# Shaping a minibinder against a Ryanbacteria carrier domain

The target is a carrier domain-containing protein from Candidatus Ryanbacteria, possibly just one domain of the full protein. The site is mostly helical, with a tryptophan and small nonpolar residues among several arginines.

Target sequence: MEKTVCGVRRLVVSVVANVLERPEKDIGLSADLVCDLGASELDMAEILTALEYRLGITIPDRDEVRGRIRTIHRLSWRVLAHCRRQHGRFALA

Starting 69-residue minibinder: MKFKNAKDAIKEFYKVADEADKNGATKELIAELKNILKQLESFYRKGDPSLADDVEHFKFIIDIYSDEV

Folding the sequences together gives this model.
Amino acid sequence: MEKTVCGVRRLVVSVVANVLERPEKDIGLSADLVCDLGASELDMAEILTALEYRLGITIPDRDEVRGRIRTIHRLSWRVLAHCRRQHGRFALA
Amino acid sequence: MKFKNAKDAIKEFYKVADEADKNGATKELIAELKNILKQLESFYRKGDPSLADDVEHFKFIIDIYSDEV
């Protein structure tokens, strides 16, 4: 399912929307989750934990992600890279 | 292609990156991504410090797909 960035992005939006309790349509792909959408440190941890669970991956660079990788675009590409490294290009589906 | 501003460059970068992911990276698509990154770096050097993270993120994306070609 999540073998493309488009698939990962759809999942990331869903997780973020659920944690932040916002409609998916209100989450801009370039909006900063902390500065623009008000995510707390706990919210960011919950988002990353949910993504790890849903995708069967580990995000070892969580500190960098919480500090600098805080838009849907950035998070989607970072998570895709982890999926590919941990599951291989063809194992995601 | 030459962009008027950083916003246009960022929008096109994601469009081309999505194409590379969906349809397979090629030398031509990688070159296009690198050209867009070079222009974004120019906007960053002209004094828009908010672009620093975008520049690093674009480098990260290019690295993902450069291994495929």
């Amino acid at each position: 399912m999540e073998k493309t960035v488009c698939g990962v992005r759809r999942l990331v939006v869903s997780v973020v929307a659920n944690v932040l309790e916002r409609p998916e349509k209100d989450i801009g792909l370039s909006a900063d989750l902390v500065c623009d959408l008000g995510a707390s440190e706990l919210d960011m941890a919950e988002i990353l934990t949910a993504l790890e669970y849903r995708l069967g991956i580990t995000i070892p660079d969580r500190d960098e992600v919480r500090g600098r990788i805080r838009t849907i675009h950035r998070l989607s590409w970072r998570v895709l890279a982890h999926c590919r490294r941990q599951h291989g290009r063809f194992a995601l589906a | 292609m030459k962009f008027k501003n950083a916003k246009d460059a960022i929008k096109e970068f994601y469009k081309v990156a999505d194409e590379a992911d969906k349809n397979g990276a090629t030398k031509e698509l990688i070159a296009e991504l690198k050209n867009i990154l070079k222009q974004l770096e120019s906007f960053y050097r002209k004094g828009d410090p908010s672009l620093a993270d975008d520049v690093e993120h674009f480098k990260f994306i290019i690295d993902i797909y450069s291994d495929e070609v």

The binder's first helix meets the target through Tyr14, Ala17, Asp18 and Asp21. Its third helix contributes His57, Phe60, Ile61, Ile64 and Tyr65, flanked by the acidic Asp53, Asp54 and Glu68.

All structures and binding effects here are computed, not measured. Each mutant is built on and compared with the current lead, initially the starting design.

## Asp18→Glu/Asp67→Ser

What comes of lengthening one acid and removing another? Computed binding stays about the same. In the first helix, Glu18 keeps the salt bridge that Asp18 makes with the target's Arg9, so either length seems to serve. Position 67, in the third helix, has no lasting target contact with either side chain. Neither change is kept.

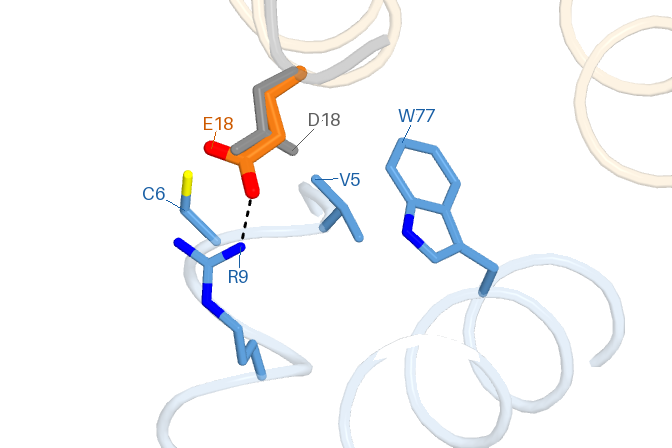
Asp18→Glu near the target's Val5, Cys6, Arg9 and Trp77, with the old side chain gray, the new one orange and target residues blue. In every panel, a dashed line is a polar contact in that particular model; the text goes by what most predictions agree on, which may be fewer bonds.

## Lys22→Ser

Does trimming a lysine in the first helix matter? Predicted affinity is essentially unchanged. Neither lysine nor serine engages the target steadily here, and the current lead keeps Lys22.

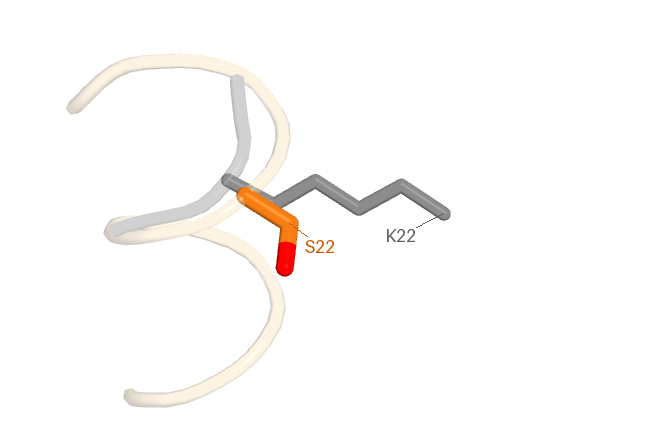
Lys22→Ser, with no target residue near enough to show.

## Asp21→Ser

What about the position next door? This mutant is expected to be a weaker binder and is set aside. Asp21 touches the target's Thr4 and Val5, hydrogen-bonds to the Val5 backbone and pairs with Arg84. Serine keeps the Val5 interactions but gives up Thr4 and the salt bridge. New contacts, from the binder's Tyr14 to the target's Trp77 and from Ile64 to Arg84, apparently do not compensate.

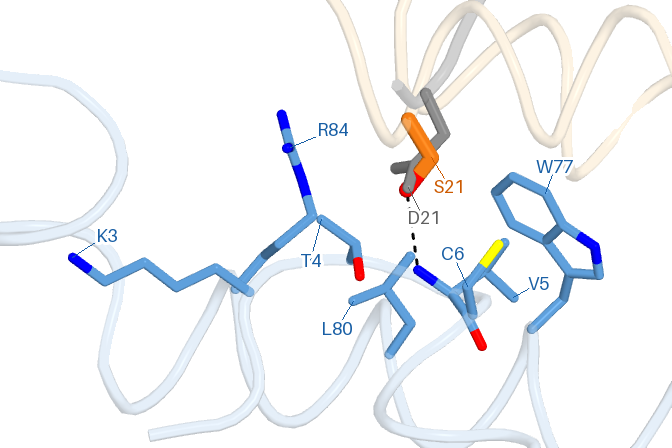
Asp21→Ser beside the target's Thr4, Val5 and Arg84.

## Asp18→Asn/Asp21→Ser

Suppose the same serine comes with a neutral amide at position 18? Predicted affinity falls sharply, and the binder cannot be placed reliably. The drop exceeds that for Ser21 alone, implicating Asn18 in this setting. Losing the salt bridges to both the target's Arg9 and Arg84 may be too much.

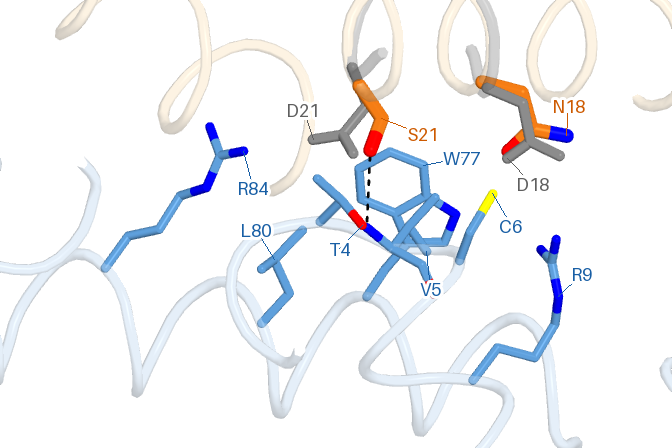
Asp18→Asn/Asp21→Ser near the target's Val5, Arg9 and Arg84.

## Asp21→Glu/Phe60→Asp

How does a longer acid at 21 fare alongside a new acid in the third helix? The pair is predicted to destabilize the complex greatly, leaving its arrangement uncertain. Phe60 lies against the target's Arg78 and Ala81, and aspartate offers little nonpolar surface to replace it. Glu21 might also fit poorly by the target's Val5, so the blame cannot be assigned.

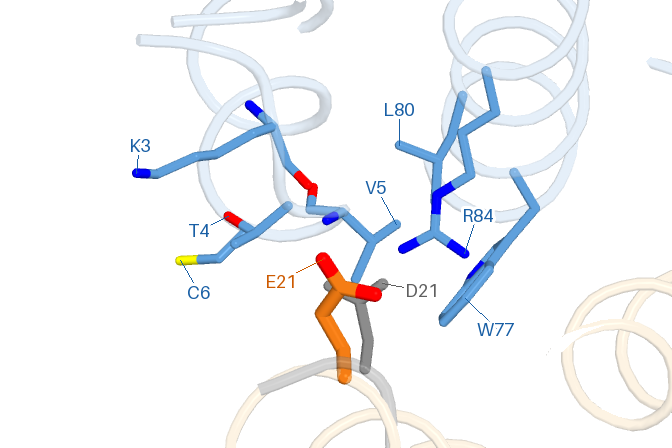
Asp21→Glu, overlaid on the earlier design's pose, near the target's Thr4, Val5 and Arg84.

## Asp21→Glu/Asp53→Glu

What if two aspartates each grow by one carbon? Computed binding goes far down, with no dependable docking geometry. In the current lead they pair with the target's Arg84 and Arg68, respectively. Charge is preserved, which suggests that reach or shape matters. Glu21 is a suspect, being shared with the previous mutant, but it is never tested alone.

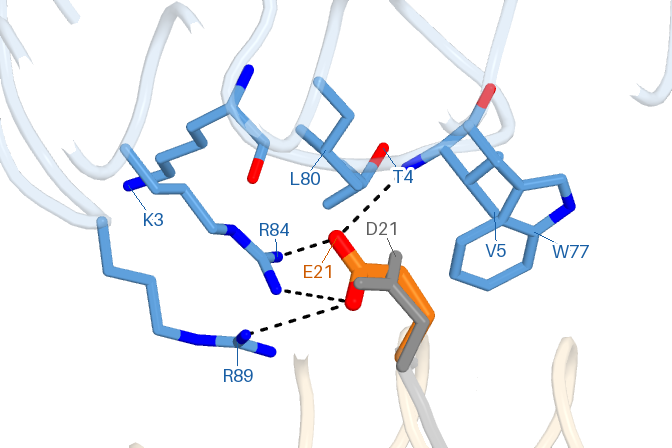
Asp21→Glu near the target's Thr4, Val5, Leu80 and Arg84.

## Lys7→Glu/Tyr14→Lys

How does the first helix respond to a charge reversal and a lysine in place of a ring? Together they are expected to hurt badly, and no clear binding mode emerges. Lys7 has no regular target contact, whereas Tyr14 rests against the target's His73. Losing the ring while bringing positive charge to an arginine-rich surface is the likelier cause, though the changes are not separated.

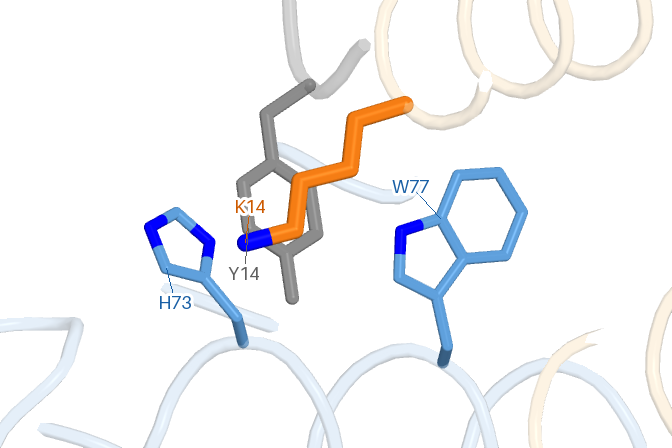
Tyr14→Lys beside the target's His73 and Trp77.

## Ala17→Val

Is more nonpolar bulk useful at position 17? Predicted affinity drops steeply, and the binder's position becomes uncertain. Ala17 sits directly against the target's Trp77. Valine's extra methyl groups probably crowd the ring and hold the first helix away.

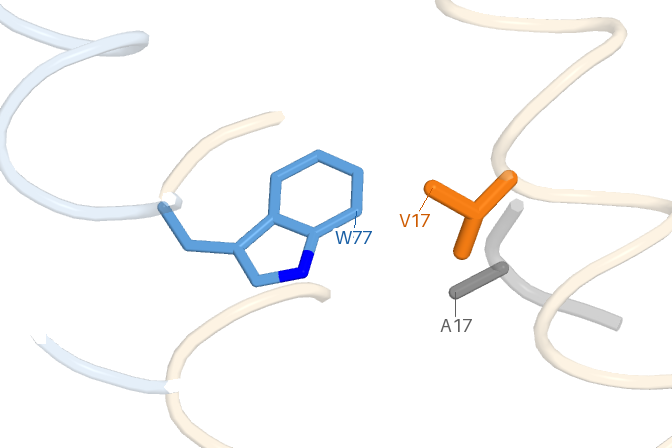
Ala17→Val facing the target's Trp77.

## Asp18→Lys/Ile64→Phe

What happens with a positive charge in the first helix and a larger hydrophobe in the third? Computed binding goes down. Lys18 touches the target's Cys6 but replaces attraction to Arg9 with likely repulsion. Phe64 extends Ile64's contact with the target's Ala81 to Leu80 and Arg84. Around the target's Trp77, the binder's Tyr14 gains contact, Tyr65 adds a hydrogen bond and His57 loses touch.

The charge reversal plausibly outweighs any gains, although Phe64's own effect is unknown. The complex still forms in the model, so the Arg9 salt bridge is not always indispensable.

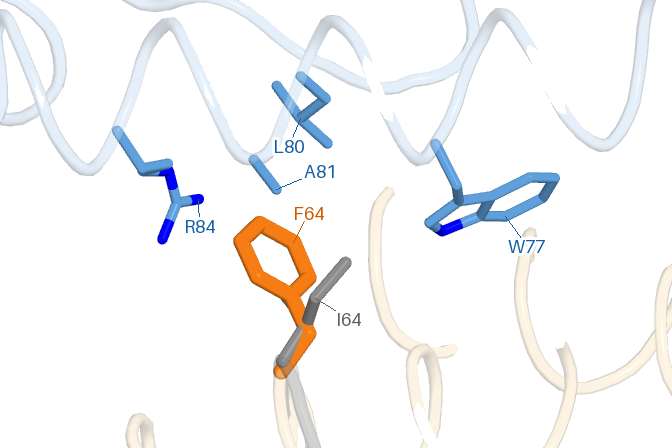
Ile64→Phe among the target's Trp77, Leu80, Ala81 and Arg84.

## Asp53→Tyr

How does an aromatic ring compare with an acid in the third helix? This change is predicted to destabilize the complex. Tyr53 lies along the target's Arg68, Ile69 and Arg74 and hydrogen-bonds to Arg78, while the binder's Tyr14 picks up Trp77. However, the salt bridge to Arg68 is gone. Among so many arginines, a compact negative charge seems worth more than broader contact.

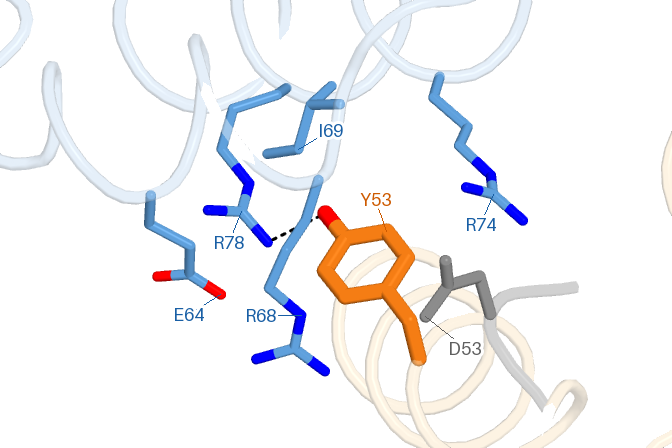
Asp53→Tyr near the target's Arg68, Ile69, Arg74 and Arg78.

## Asp21→Ser/Phe60→Met

What does Ser21 do when paired with methionine at 60? Predicted affinity rises, and this mutant becomes the current lead. Ser21 again holds the target's Val5 without the Arg84 salt bridge. Met60 contacts the target's Trp77, whereas phenylalanine lay against Arg78 and Ala81. The binder's Tyr14 and Ile64 gain Trp77 and Arg84, respectively, as with serine alone, and His57 loses Trp77.

Because Ser21 alone lowers computed binding, the credit goes to Met60 in this background. Its flexible chain may fit the tryptophan better than a rigid ring can. Methionine with Asp21 is untested.

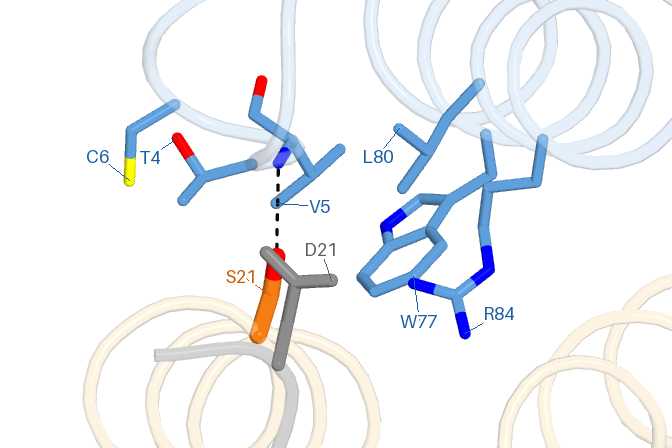
Asp21→Ser near the target's Thr4, Val5, Trp77 and Arg84.

## Glu12→His

Does swapping a first-helix acid for histidine register? Computed binding hardly moves. Neither side chain makes sustained contact with the target, and Glu12 stays.

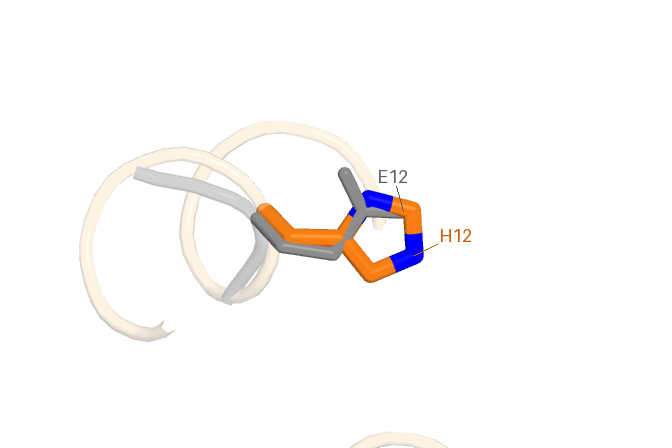
Glu12→His, with no target residue close enough to draw.

## Tyr14→Phe

How much does a single hydroxyl count? Removing it is expected to make a much weaker binder, which cannot be docked with certainty. In the current lead, Tyr14 touches the target's His73 and Trp77. Phenylalanine keeps the ring, and no hydrogen bond from the hydroxyl is evident, so the contacts do not explain the loss.

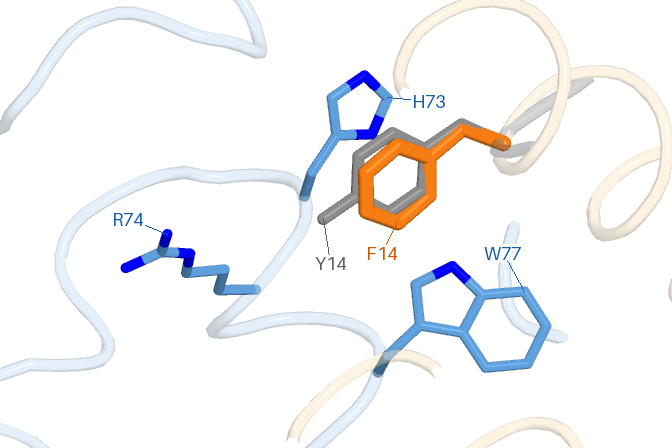
Tyr14→Phe, overlaid on the earlier design's pose, beside the target's His73, Arg74 and Trp77.

## Asp53→Ser/His57→Met

What follows from altering two positions a turn apart in the third helix? Computed binding plunges, and the fit to the target is unresolved. Serine cannot reproduce Asp53's salt bridge with the target's Arg68, and methionine replaces the ring lying against Arg74. The first loss echoes the Tyr53 mutant, but either change could contribute.

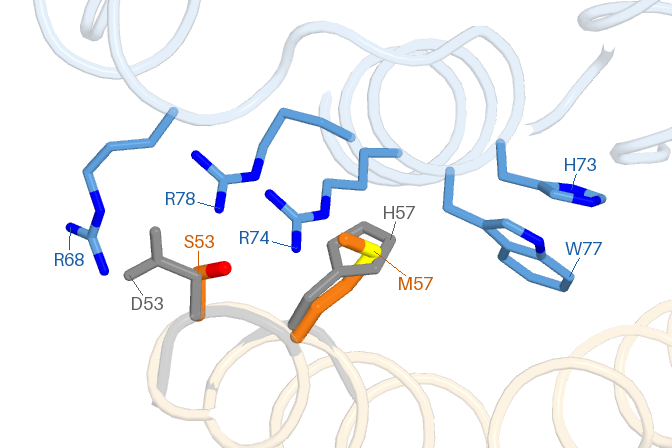
Asp53→Ser/His57→Met, overlaid on the earlier design's pose, near the target's Arg68, Arg74 and Trp77.

## Glu68→Tyr

How does tyrosine do at the far end of the third helix? It is expected to hurt severely, with no trustworthy placement of the binder. With serine at 21, the binder's Glu68 is the remaining acidic partner of the target's Arg84. Tyrosine cannot supply that charge, which probably explains the loss.

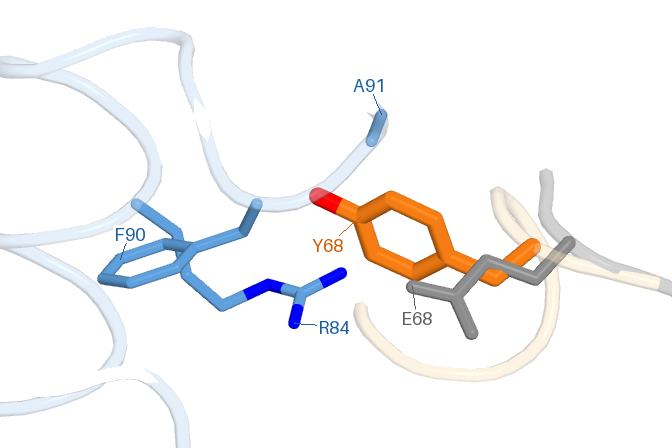
Glu68→Tyr, overlaid on the earlier design's pose, near the target's Arg84, Phe90 and Ala91.

## Ser21→Thr/Glu68→Arg

And arginine there, together with threonine at 21? Predicted affinity falls a long way, and the binding mode is again unclear. The binder's new arginine would likely repel the target's Arg84. Threonine keeps a hydroxyl but adds a branch near the target's Val5, with an effect that cannot be separated.

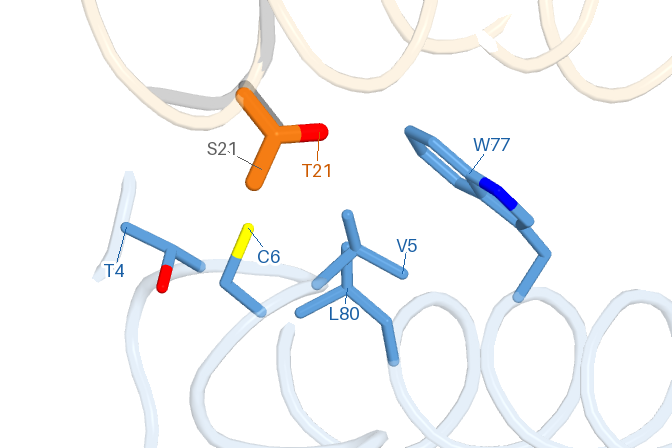
Ser21→Thr, overlaid on the earlier design's pose, near the target's Thr4, Val5 and Trp77.

## Ala20→Val

What does valine do at position 20 of the first helix? Computed binding goes up, making this the current lead. Neither alanine nor valine touches the target consistently, but the neighboring Ser21 now also reaches the target's Trp77. The effect may be indirect, perhaps through a small shift in how the binder's helices sit.

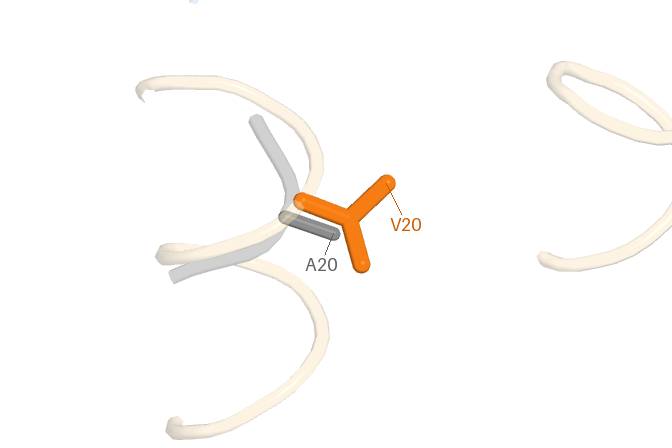
Ala20→Val, with no target residue within drawing range.

## The resulting design

The best design carries Ala20→Val/Asp21→Ser/Phe60→Met. It is expected to be a far stronger binder than the start, and its interface is modelled with confidence.

Final sequence: MKFKNAKDAIKEFYKVADEVSKNGATKELIAELKNILKQLESFYRKGDPSLADDVEHFKMIIDIYSDEV

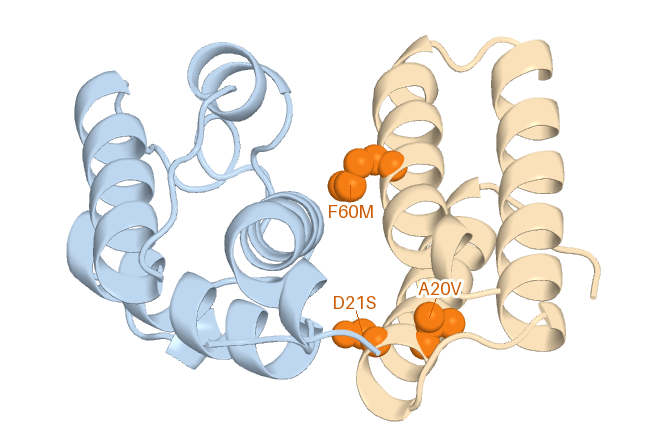
The final complex, with the target pale blue, the binder pale orange and side chains that differ from the start as orange spheres.

## What this target wants

The predictions favor a close fit around the target's Trp77, made by the binder's Tyr14, Ala17, Ser21, Met60, Ile61, Ile64 and Tyr65. They favor tyrosine specifically at 14, a very small side chain at 17, flexible methionine at 60 and valine just off the interface at 20. Position 21 hydrogen-bonds to the backbone of the target's Val5, with serine favored only in company with Met60.

Around this core, the target's arginines call for acids. The binder's Asp18 pairs with Arg9, Asp53 and Glu56 with Arg68, Asp54 with Arg74, and Glu68 with Arg84, although Glu56 also lies near the target's like-charged Glu64. The binder's His57 rests against Arg74.

The predictions argue against bulk at 17, losing the hydroxyl at 14, and neutralizing or reversing the acids at 18, 53 and 68. The changes tried at 12, 22 and 67, which lack steady target contact, make little computed difference.